# Reading an antibody interface on a head decoration protein

The target was a head decoration protein from Pseudomonadota. Its binding site consisted mostly of loops, combining the N-terminal segment with a stretch near the C-terminus where acidic and hydrophobic side chains mingle.

Target sequence: MPFIEQKPRTADFLLSEANGSRSRETGEMAPTATAIYAGQILALNADGRYVPFAGKGDEPDSPVKAVGVLYANVPASDEPQAVVVIRRDAEVAGELLFGLDADATTDLQEVGVIVRI

Starting antibody Fv, heavy and light variable domains: VH: QVELVQSGAEVKKPGESLKISCKGSGYTFTKYNIGWVRQAPGKGLEWMGIILIFFDKTRYSPSFQGQVTISADKSISTAYLQWSSLKASDTAMYYCARGKPGGQGNYLDYWGQGTLVTVSS VL: DIALTQPASVSGSPGQSITISCTGTSSNVGRKVFMSWYQQHPGKAPKLMIYEDSNRASGVSNRFSGSKSGNTASLTISGLQAEDEADYYCSSSRGSSGPAVFGGGTKLTVL

The predicted pose of the binder on its target:
Amino acid sequence: MPFIEQKPRTADFLLSEANGSRSRETGEMAPTATAIYAGQILALNADGRYVPFAGKGDEPDSPVKAVGVLYANVPASDEPQAVVVIRRDAEVAGELLFGLDADATTDLQEVGVIVRI
Amino acid sequence: QVELVQSGAEVKKPGESLKISCKGSGYTFTKYNIGWVRQAPGKGLEWMGIILIFFDKTRYSPSFQGQVTISADKSISTAYLQWSSLKASDTAMYYCARGKPGGQGNYLDYWGQGTLVTVSS
Amino acid sequence: DIALTQPASVSGSPGQSITISCTGTSSNVGRKVFMSWYQQHPGKAPKLMIYEDSNRASGVSNRFSGSKSGNTASLTISGLQAEDEADYYCSSSRGSSGPAVFGGGTKLTVL
């Protein structure tokens, strides 16, 4: 039988967070040609909008930092979109994240977002 | 410049143990994953498992869980595939390959040359 | 777990376009998957051609393209050449931290 995909659910990657909404922050996702899903690790572009974290590769001087994790799914849009991002003081399930690598793990830890494997 | 060099071919008998190696060079070993892929003679590719080097965590495909051990030694940039007791059905080519984390999904961007393991009585 | 089905073989003439399909089946509901494609010439290690459904790997000719619709991925090779004769494997995973699965492989013959 054909397999059936489910989209990630809002905050399904989130294991713990600070009281209330202290770990969450609103912002804007940059225009995107494809949907971006809850659990996507994010960076900021030059305009201060969120984009998927693309990794640093073996480039230690890369200016790109992983700054947070997308809270809920975002559809494709040619306009900026309001989003919620986990920015601090949280534990996240690494196997539910998109774009996870050693650099992202280190960057997220600097803001108190701890990746559990 | 990225290179994965595997240990040489092995001829073994059923019941013997074996540990084969995969040495990575030309990149930061701890930033990437190493996957192991089996190819029995004349057959297709099978994922065996993957080690997440940075996290020191190993994940196995269900059919290989408990059948082999995947490990790594970060100090010498080397991953290992190990059997405690070989079977004739373990006769195959074994590839290691580098998994690039930071992408969506697991894919293998650089491959070793393969290690042929022959198990016969 | 996902099972991937590919045709056992496909063929084409030089200059033609061909498409190799890869259809996922499963006994359970699963999270978003991403597809990759590998080329393997006889006696050689596989080579990554396409990752994340449609991205070409470094150094791969633009004659190779990947797409995915629903639970079926497709690898299209345009301007078929003799050197394209090889085995082709699709692979899929449900994230970046676990092992993937391979399809059974497709032998491409260039006539």

At the start, the light chain's CDR-L1 loop lay along target Phe3 to Pro8, while the heavy chain covered the region around target Phe98 to Thr105. Numbering is sequential along each chain.

Each candidate was made from the best design so far, called the template. All structures and changes in binding described here were computed, and none was measured.

## 1. Heavy P101K

Heavy P101K left the binder likely on par with the template. In CDR-H3, proline had rested against target Asp101. Lysine formed a salt bridge with that aspartate and also reached target Gly99 and Leu100. The charges matched, but exposed ion pairs often earn little because water competes for both partners. The mutation was not kept.

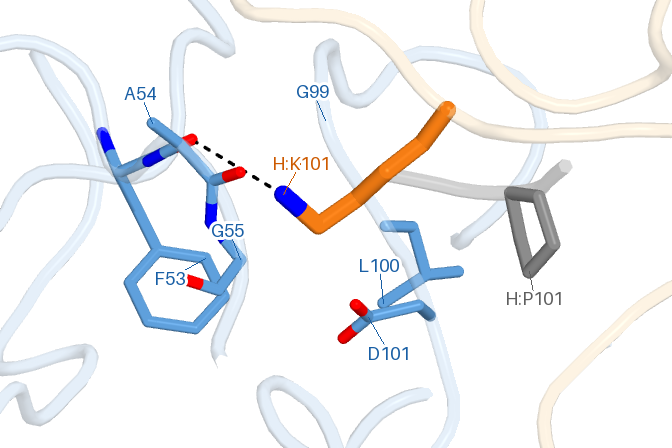
Heavy P101K, with the old side chain gray, the new one orange, and target residues including Gly99, Leu100 and Asp101 blue. Throughout, dashed lines are the polar contacts of just the one model drawn; the description keeps to bonds found in a majority of the models.

## 2. Light V33L

As for light V33L, it was predicted to bind just like the template. Both residues at this CDR-L1 position touched target Phe3 and made a backbone hydrogen bond to target Glu5. Nearby contacts with target Met1, Phe3 and Ile4 slipped away at no apparent cost. Valine stayed.

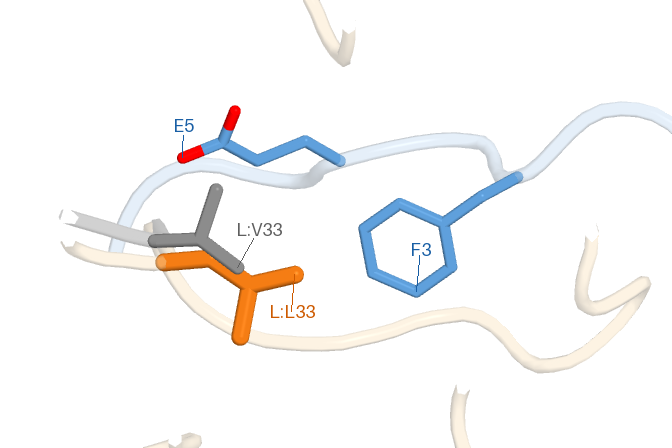
Light V33L beside target Phe3 and Glu5.

## 3. Light S97I

One would expect the light S97I candidate to bind more tightly than the template. Serine in CDR-L3 had only grazed target Glu95, whereas isoleucine settled against it. Even glutamate offers a short hydrocarbon stretch for packing, which the larger side chain probably exploited. This candidate became the template.

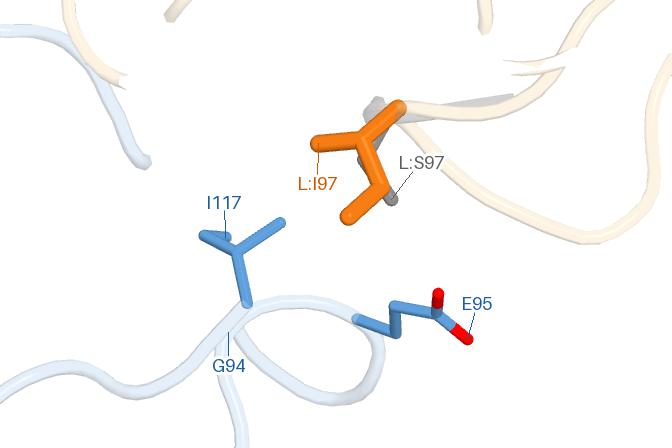
Light S97I with target Gly94, Glu95 and Ile117.

## 4. Heavy P101K/light G98T

With heavy P101K/light G98T, the binder was predicted to bind better. This time the lysine kept proline's contact with target Asp101 but formed its salt bridge with target Asp103, and hydrogen-bonded to the backbone of target Gly57. Heavy Gly102 switched its backbone hydrogen bond from target Leu100 to Asp101, and heavy Tyr32 gained a bond to target Asp58.

Light position 98 made no lasting target contact before or after. It could still have shaped CDR-L3, so this candidate alone could not apportion credit. Both mutations were carried forward.

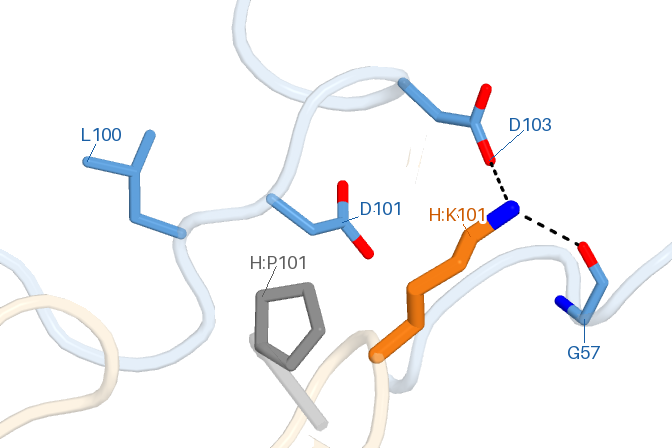
Heavy P101K among target Gly57, Leu100, Asp101 and Asp103.

## 5. Heavy G102N

Heavy G102N likely made a far poorer binder than the template. Glycine had bonded to target Asp101 through its backbone. Asparagine instead hydrogen-bonded to the backbones of target Phe53, Gly55 and Gly99, while light Ile97 lost a contact it had acquired with target Leu100. The new bonds looked attractive, but the loop may have needed glycine's small size or unusual backbone freedom. Glycine was retained.

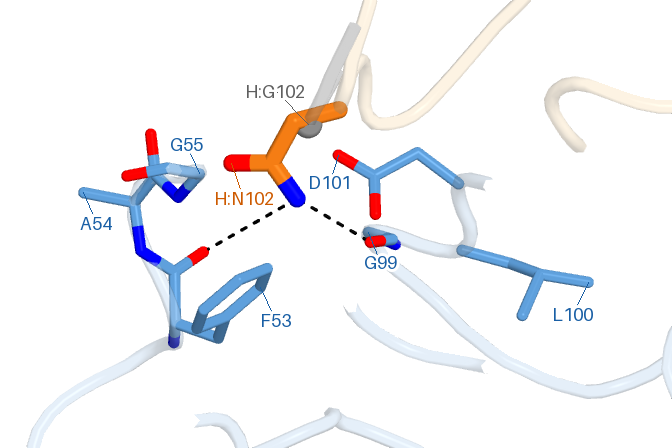
Heavy G102N near target Phe53, Ala54, Gly55 and Gly99.

## 6. Heavy G102P

For heavy G102P, the prediction was much looser binding. Proline leaned on target Asp101 without glycine's hydrogen bond, and light Ile97 again left target Leu100. Proline lacks a backbone NH and restricts the chain's shape, either of which could have hurt. The template was unchanged.

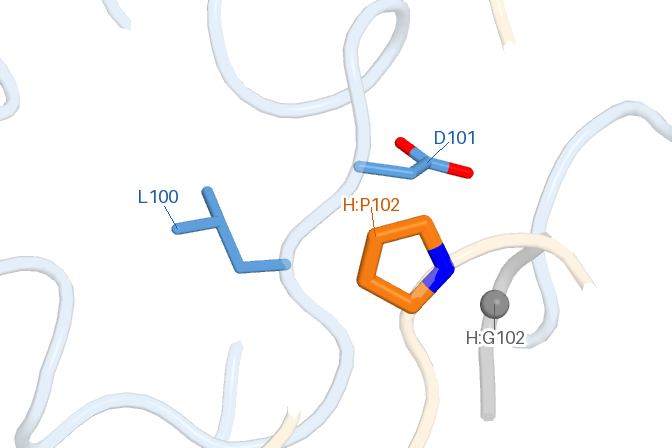
Heavy G102P by target Leu100 and Asp101, with the old binder overlaid on the new pose.

## 7. Heavy K101P/light V33I

The heavy K101P/light V33I candidate was expected to bind more weakly than the template. Proline still touched target Asp101 but surrendered lysine's links to target Gly57 and Asp103. Light Ile33 preserved valine's contacts with target Phe3 and Glu5. That cast suspicion on the proline, although the pairing left the cause open. Neither mutation was kept.

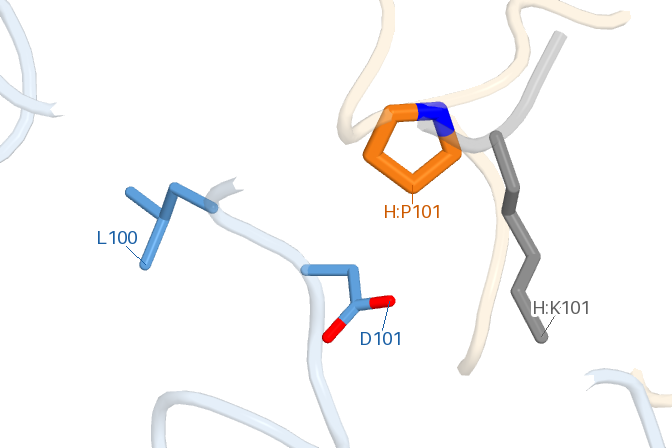
Heavy K101P by target Leu100 and Asp101, with the old binder overlaid on the new pose.

## 8. Heavy Q104R

Once heavy Q104R was made, predicted binding improved. Glutamine in CDR-H3 had lain against target Phe98. Arginine held that contact and added a hydrogen bond to target Gln40. Its greater length and donor-rich tip plausibly let it do both jobs at once. This became the new template.

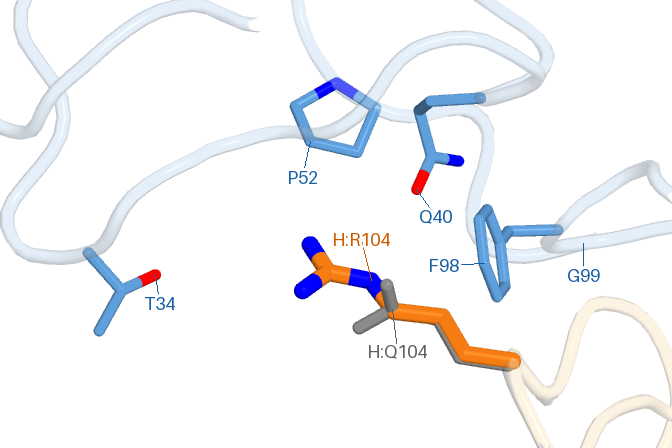
Heavy Q104R with target Thr34, Gln40, Pro52 and Phe98.

## 9. Light K32I

Light K32I gave a binder likely level with the template. Like lysine, isoleucine met target Tyr37. It also touched target Lys7 and made a backbone hydrogen bond with target Gln6, without a net benefit. A positive charge seemed dispensable at this CDR-L1 position, but the template kept its lysine.

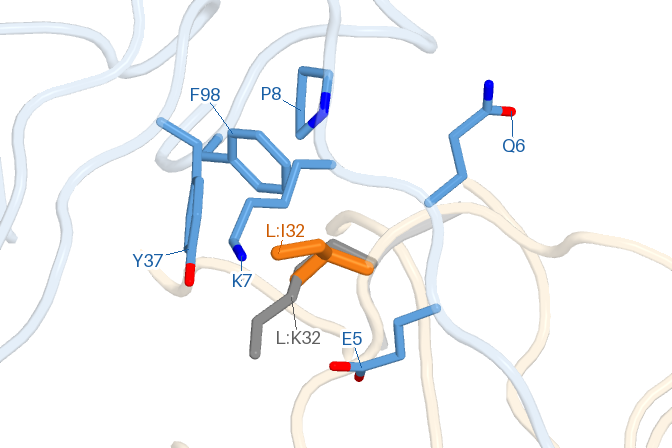
Light K32I alongside target Gln6, Lys7 and Tyr37.

## 10. Heavy K101P

On its own, heavy K101P was predicted to loosen binding greatly. The salt bridge to target Asp103 and the hydrogen bond to target Gly57 vanished, heavy Tyr32 let go of target Asp58, and heavy Gly102 switched back to target Leu100. This isolated the lysine's value in the current template, where it stayed. Its neutral showing in candidate 1 suggested that the benefit depended on its surroundings and which partners it reached.

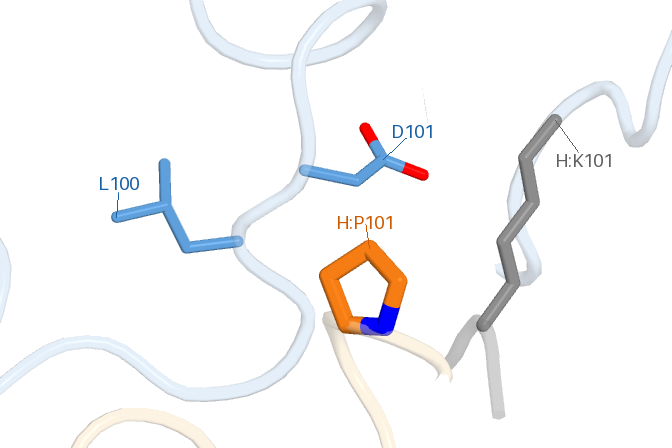
Heavy K101P near target Leu100 and Asp101, with the old binder superimposed on the new pose.

## 11. Heavy Y32R/N106Y

One would expect heavy Y32R/N106Y to bind more weakly than the template. In CDR-H1, arginine replaced tyrosine's hydrogen bond to target Asp58 with a salt bridge. Heavy position 106 had no persistent target contact in either form, yet nearby heavy Arg104 lost its bond to target Gln40. Either mutation could have been responsible, and both were dropped.

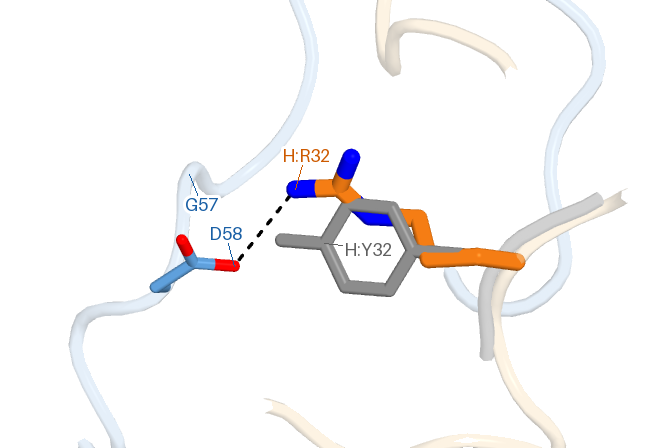
Heavy Y32R next to target Gly57 and Asp58.

## 12. Heavy F54E

With heavy F54E, the binder was predicted to bind far worse. The CDR-H2 phenylalanine had covered target Ala102 and Thr105, while glutamate reached only the alanine. Heavy Gly102 and Gly103 also lost their backbone bonds to the target. Trading a hydrophobic ring for a negative charge probably suited this already acidic region poorly. Phenylalanine stayed.

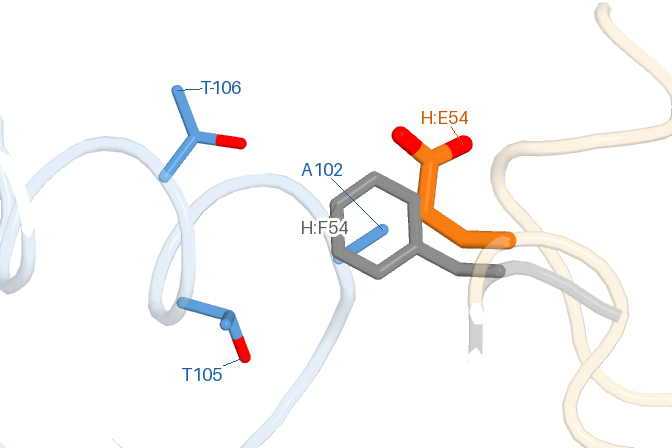
Heavy F54E facing target Ala102, Thr105 and Thr106.

## 13. Heavy F54H/light S96W

Heavy F54H/light S96W likely produced a much poorer binder than the template. Histidine kept the contacts with target Ala102 and Thr105, using a smaller, more polar ring. In CDR-L3, tryptophan exchanged serine's hydrogen bond to the target Leu100 backbone for packing against target Leu100 and Asp101. Heavy Arg104 also lost target Gln40. Polarity at one position or bulk at the other might explain the decline, and neither mutation was kept.

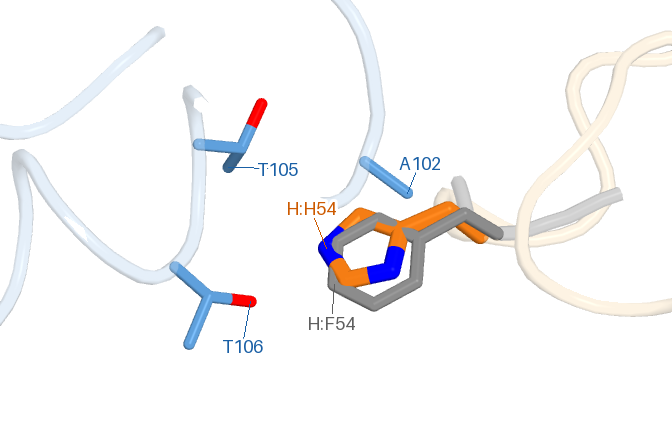
Heavy F54H facing target Ala102, Thr105 and Thr106.

## 14. Heavy G102N

As for heavy G102N, now alongside heavy Arg104, it was predicted to bind more loosely than the template. In place of glycine's backbone bond, asparagine made its own hydrogen bonds to target Asp101 and the Gly99 backbone, and touched target Ala54. Light Ile97 again lost target Leu100. These different contacts apparently still could not pay for replacing glycine, so the template stood.

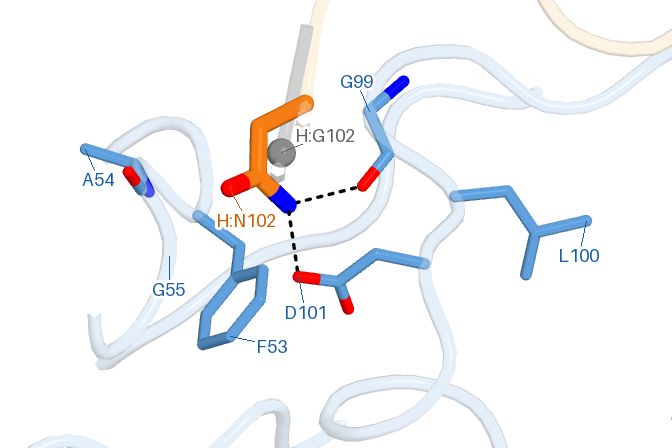
Heavy G102N among target Ala54, Gly99 and Asp101.

## 15. Heavy K101I

The heavy K101I candidate was expected to bind much more weakly than the template. Isoleucine nestled against target Leu100 and Asp101 but could not reproduce lysine's polar links to target Gly57 and Asp103. The backbone bonds from heavy Gly102 and Gly103 disappeared too. Hydrophobic packing seemed a poor substitute for a long, charged side chain, and lysine remained.

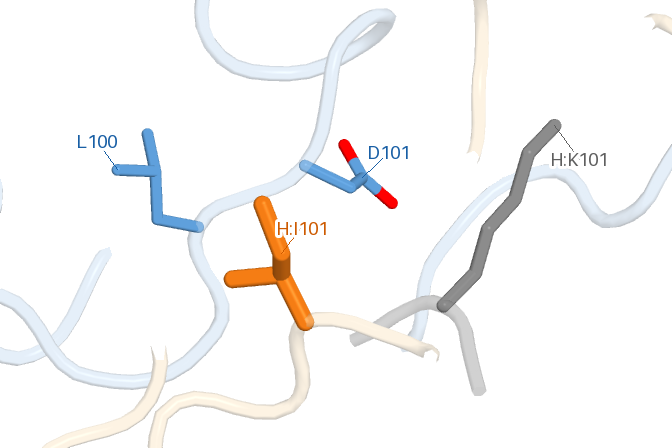
Heavy K101I by target Leu100 and Asp101, with the old binder overlaid on the new pose.

## 16. Heavy G102Y

With heavy G102Y in place, predicted binding was far worse. Tyrosine lay across target Leu100, Asp101 and Ala102, and its backbone bonded to target Leu100 where glycine's had bonded to Asp101. The binder shifted on the target, with heavy Lys100 taking over the contacts of heavy Lys101. The ring probably could not fit without rearranging the loop, and it was not kept.

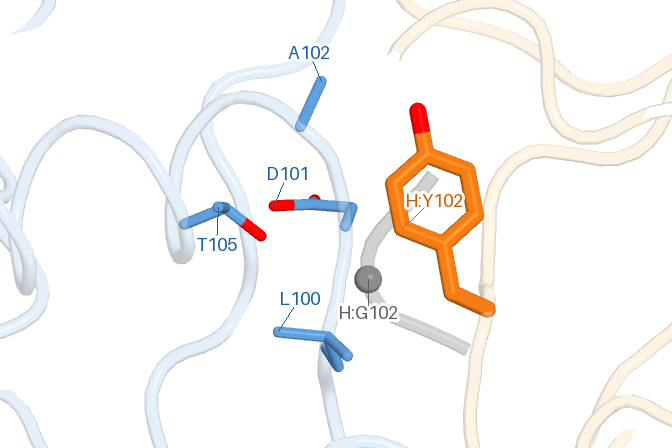
Heavy G102Y with target Leu100, Asp101, Ala102 and Thr105, and the old binder superimposed on the new pose.

## What this target wants from a binder

The best design was candidate 8, carrying heavy P101K/Q104R and light S97I/G98T. It was predicted to bind far better than the start, with a confidently modelled interface.

Final sequence: VH: QVELVQSGAEVKKPGESLKISCKGSGYTFTKYNIGWVRQAPGKGLEWMGIILIFFDKTRYSPSFQGQVTISADKSISTAYLQWSSLKASDTAMYYCARGKKGGRGNYLDYWGQGTLVTVSS VL: DIALTQPASVSGSPGQSITISCTGTSSNVGRKVFMSWYQQHPGKAPKLMIYEDSNRASGVSNRFSGSKSGNTASLTISGLQAEDEADYYCSSSRGSITPAVFGGGTKLTVL

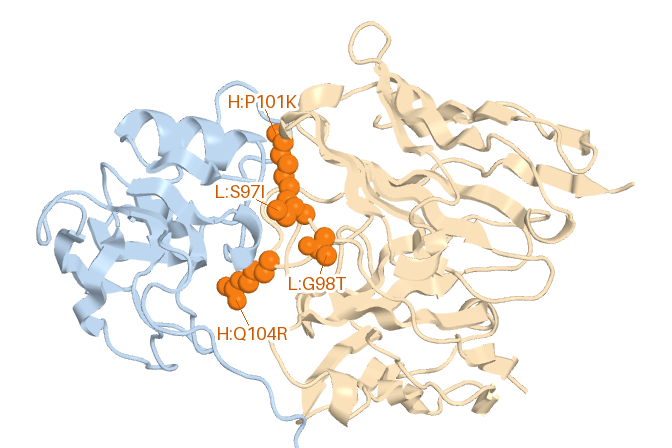
The whole final complex, with the target pale blue, the binder pale orange, and side chains that differ from the start as orange spheres.

In CDR-H3, the predictions favored long, positive side chains flanking a pair of glycines. Heavy Lys101 reached target Asp103 and Gly57, and heavy Arg104 spanned target Phe98 and Gln40. Between them, heavy Gly102 and Gly103 bonded to the target through their backbones.

Elsewhere, they favored hydrophobic packing, with heavy Phe54 against target Ala102 and Thr105, and light Ile97 against target Gly94, Glu95 and Leu100. CDR-L1 held the target's N-terminal segment partly through backbone bonds, which may explain why it tolerated light V33L and K32I.

The predictions argued against replacing heavy Gly102, putting proline or isoleucine in place of heavy Lys101, or introducing an acid at heavy position 54. Extra contacts were not enough by themselves, especially when they came at the expense of those CDR-H3 already made.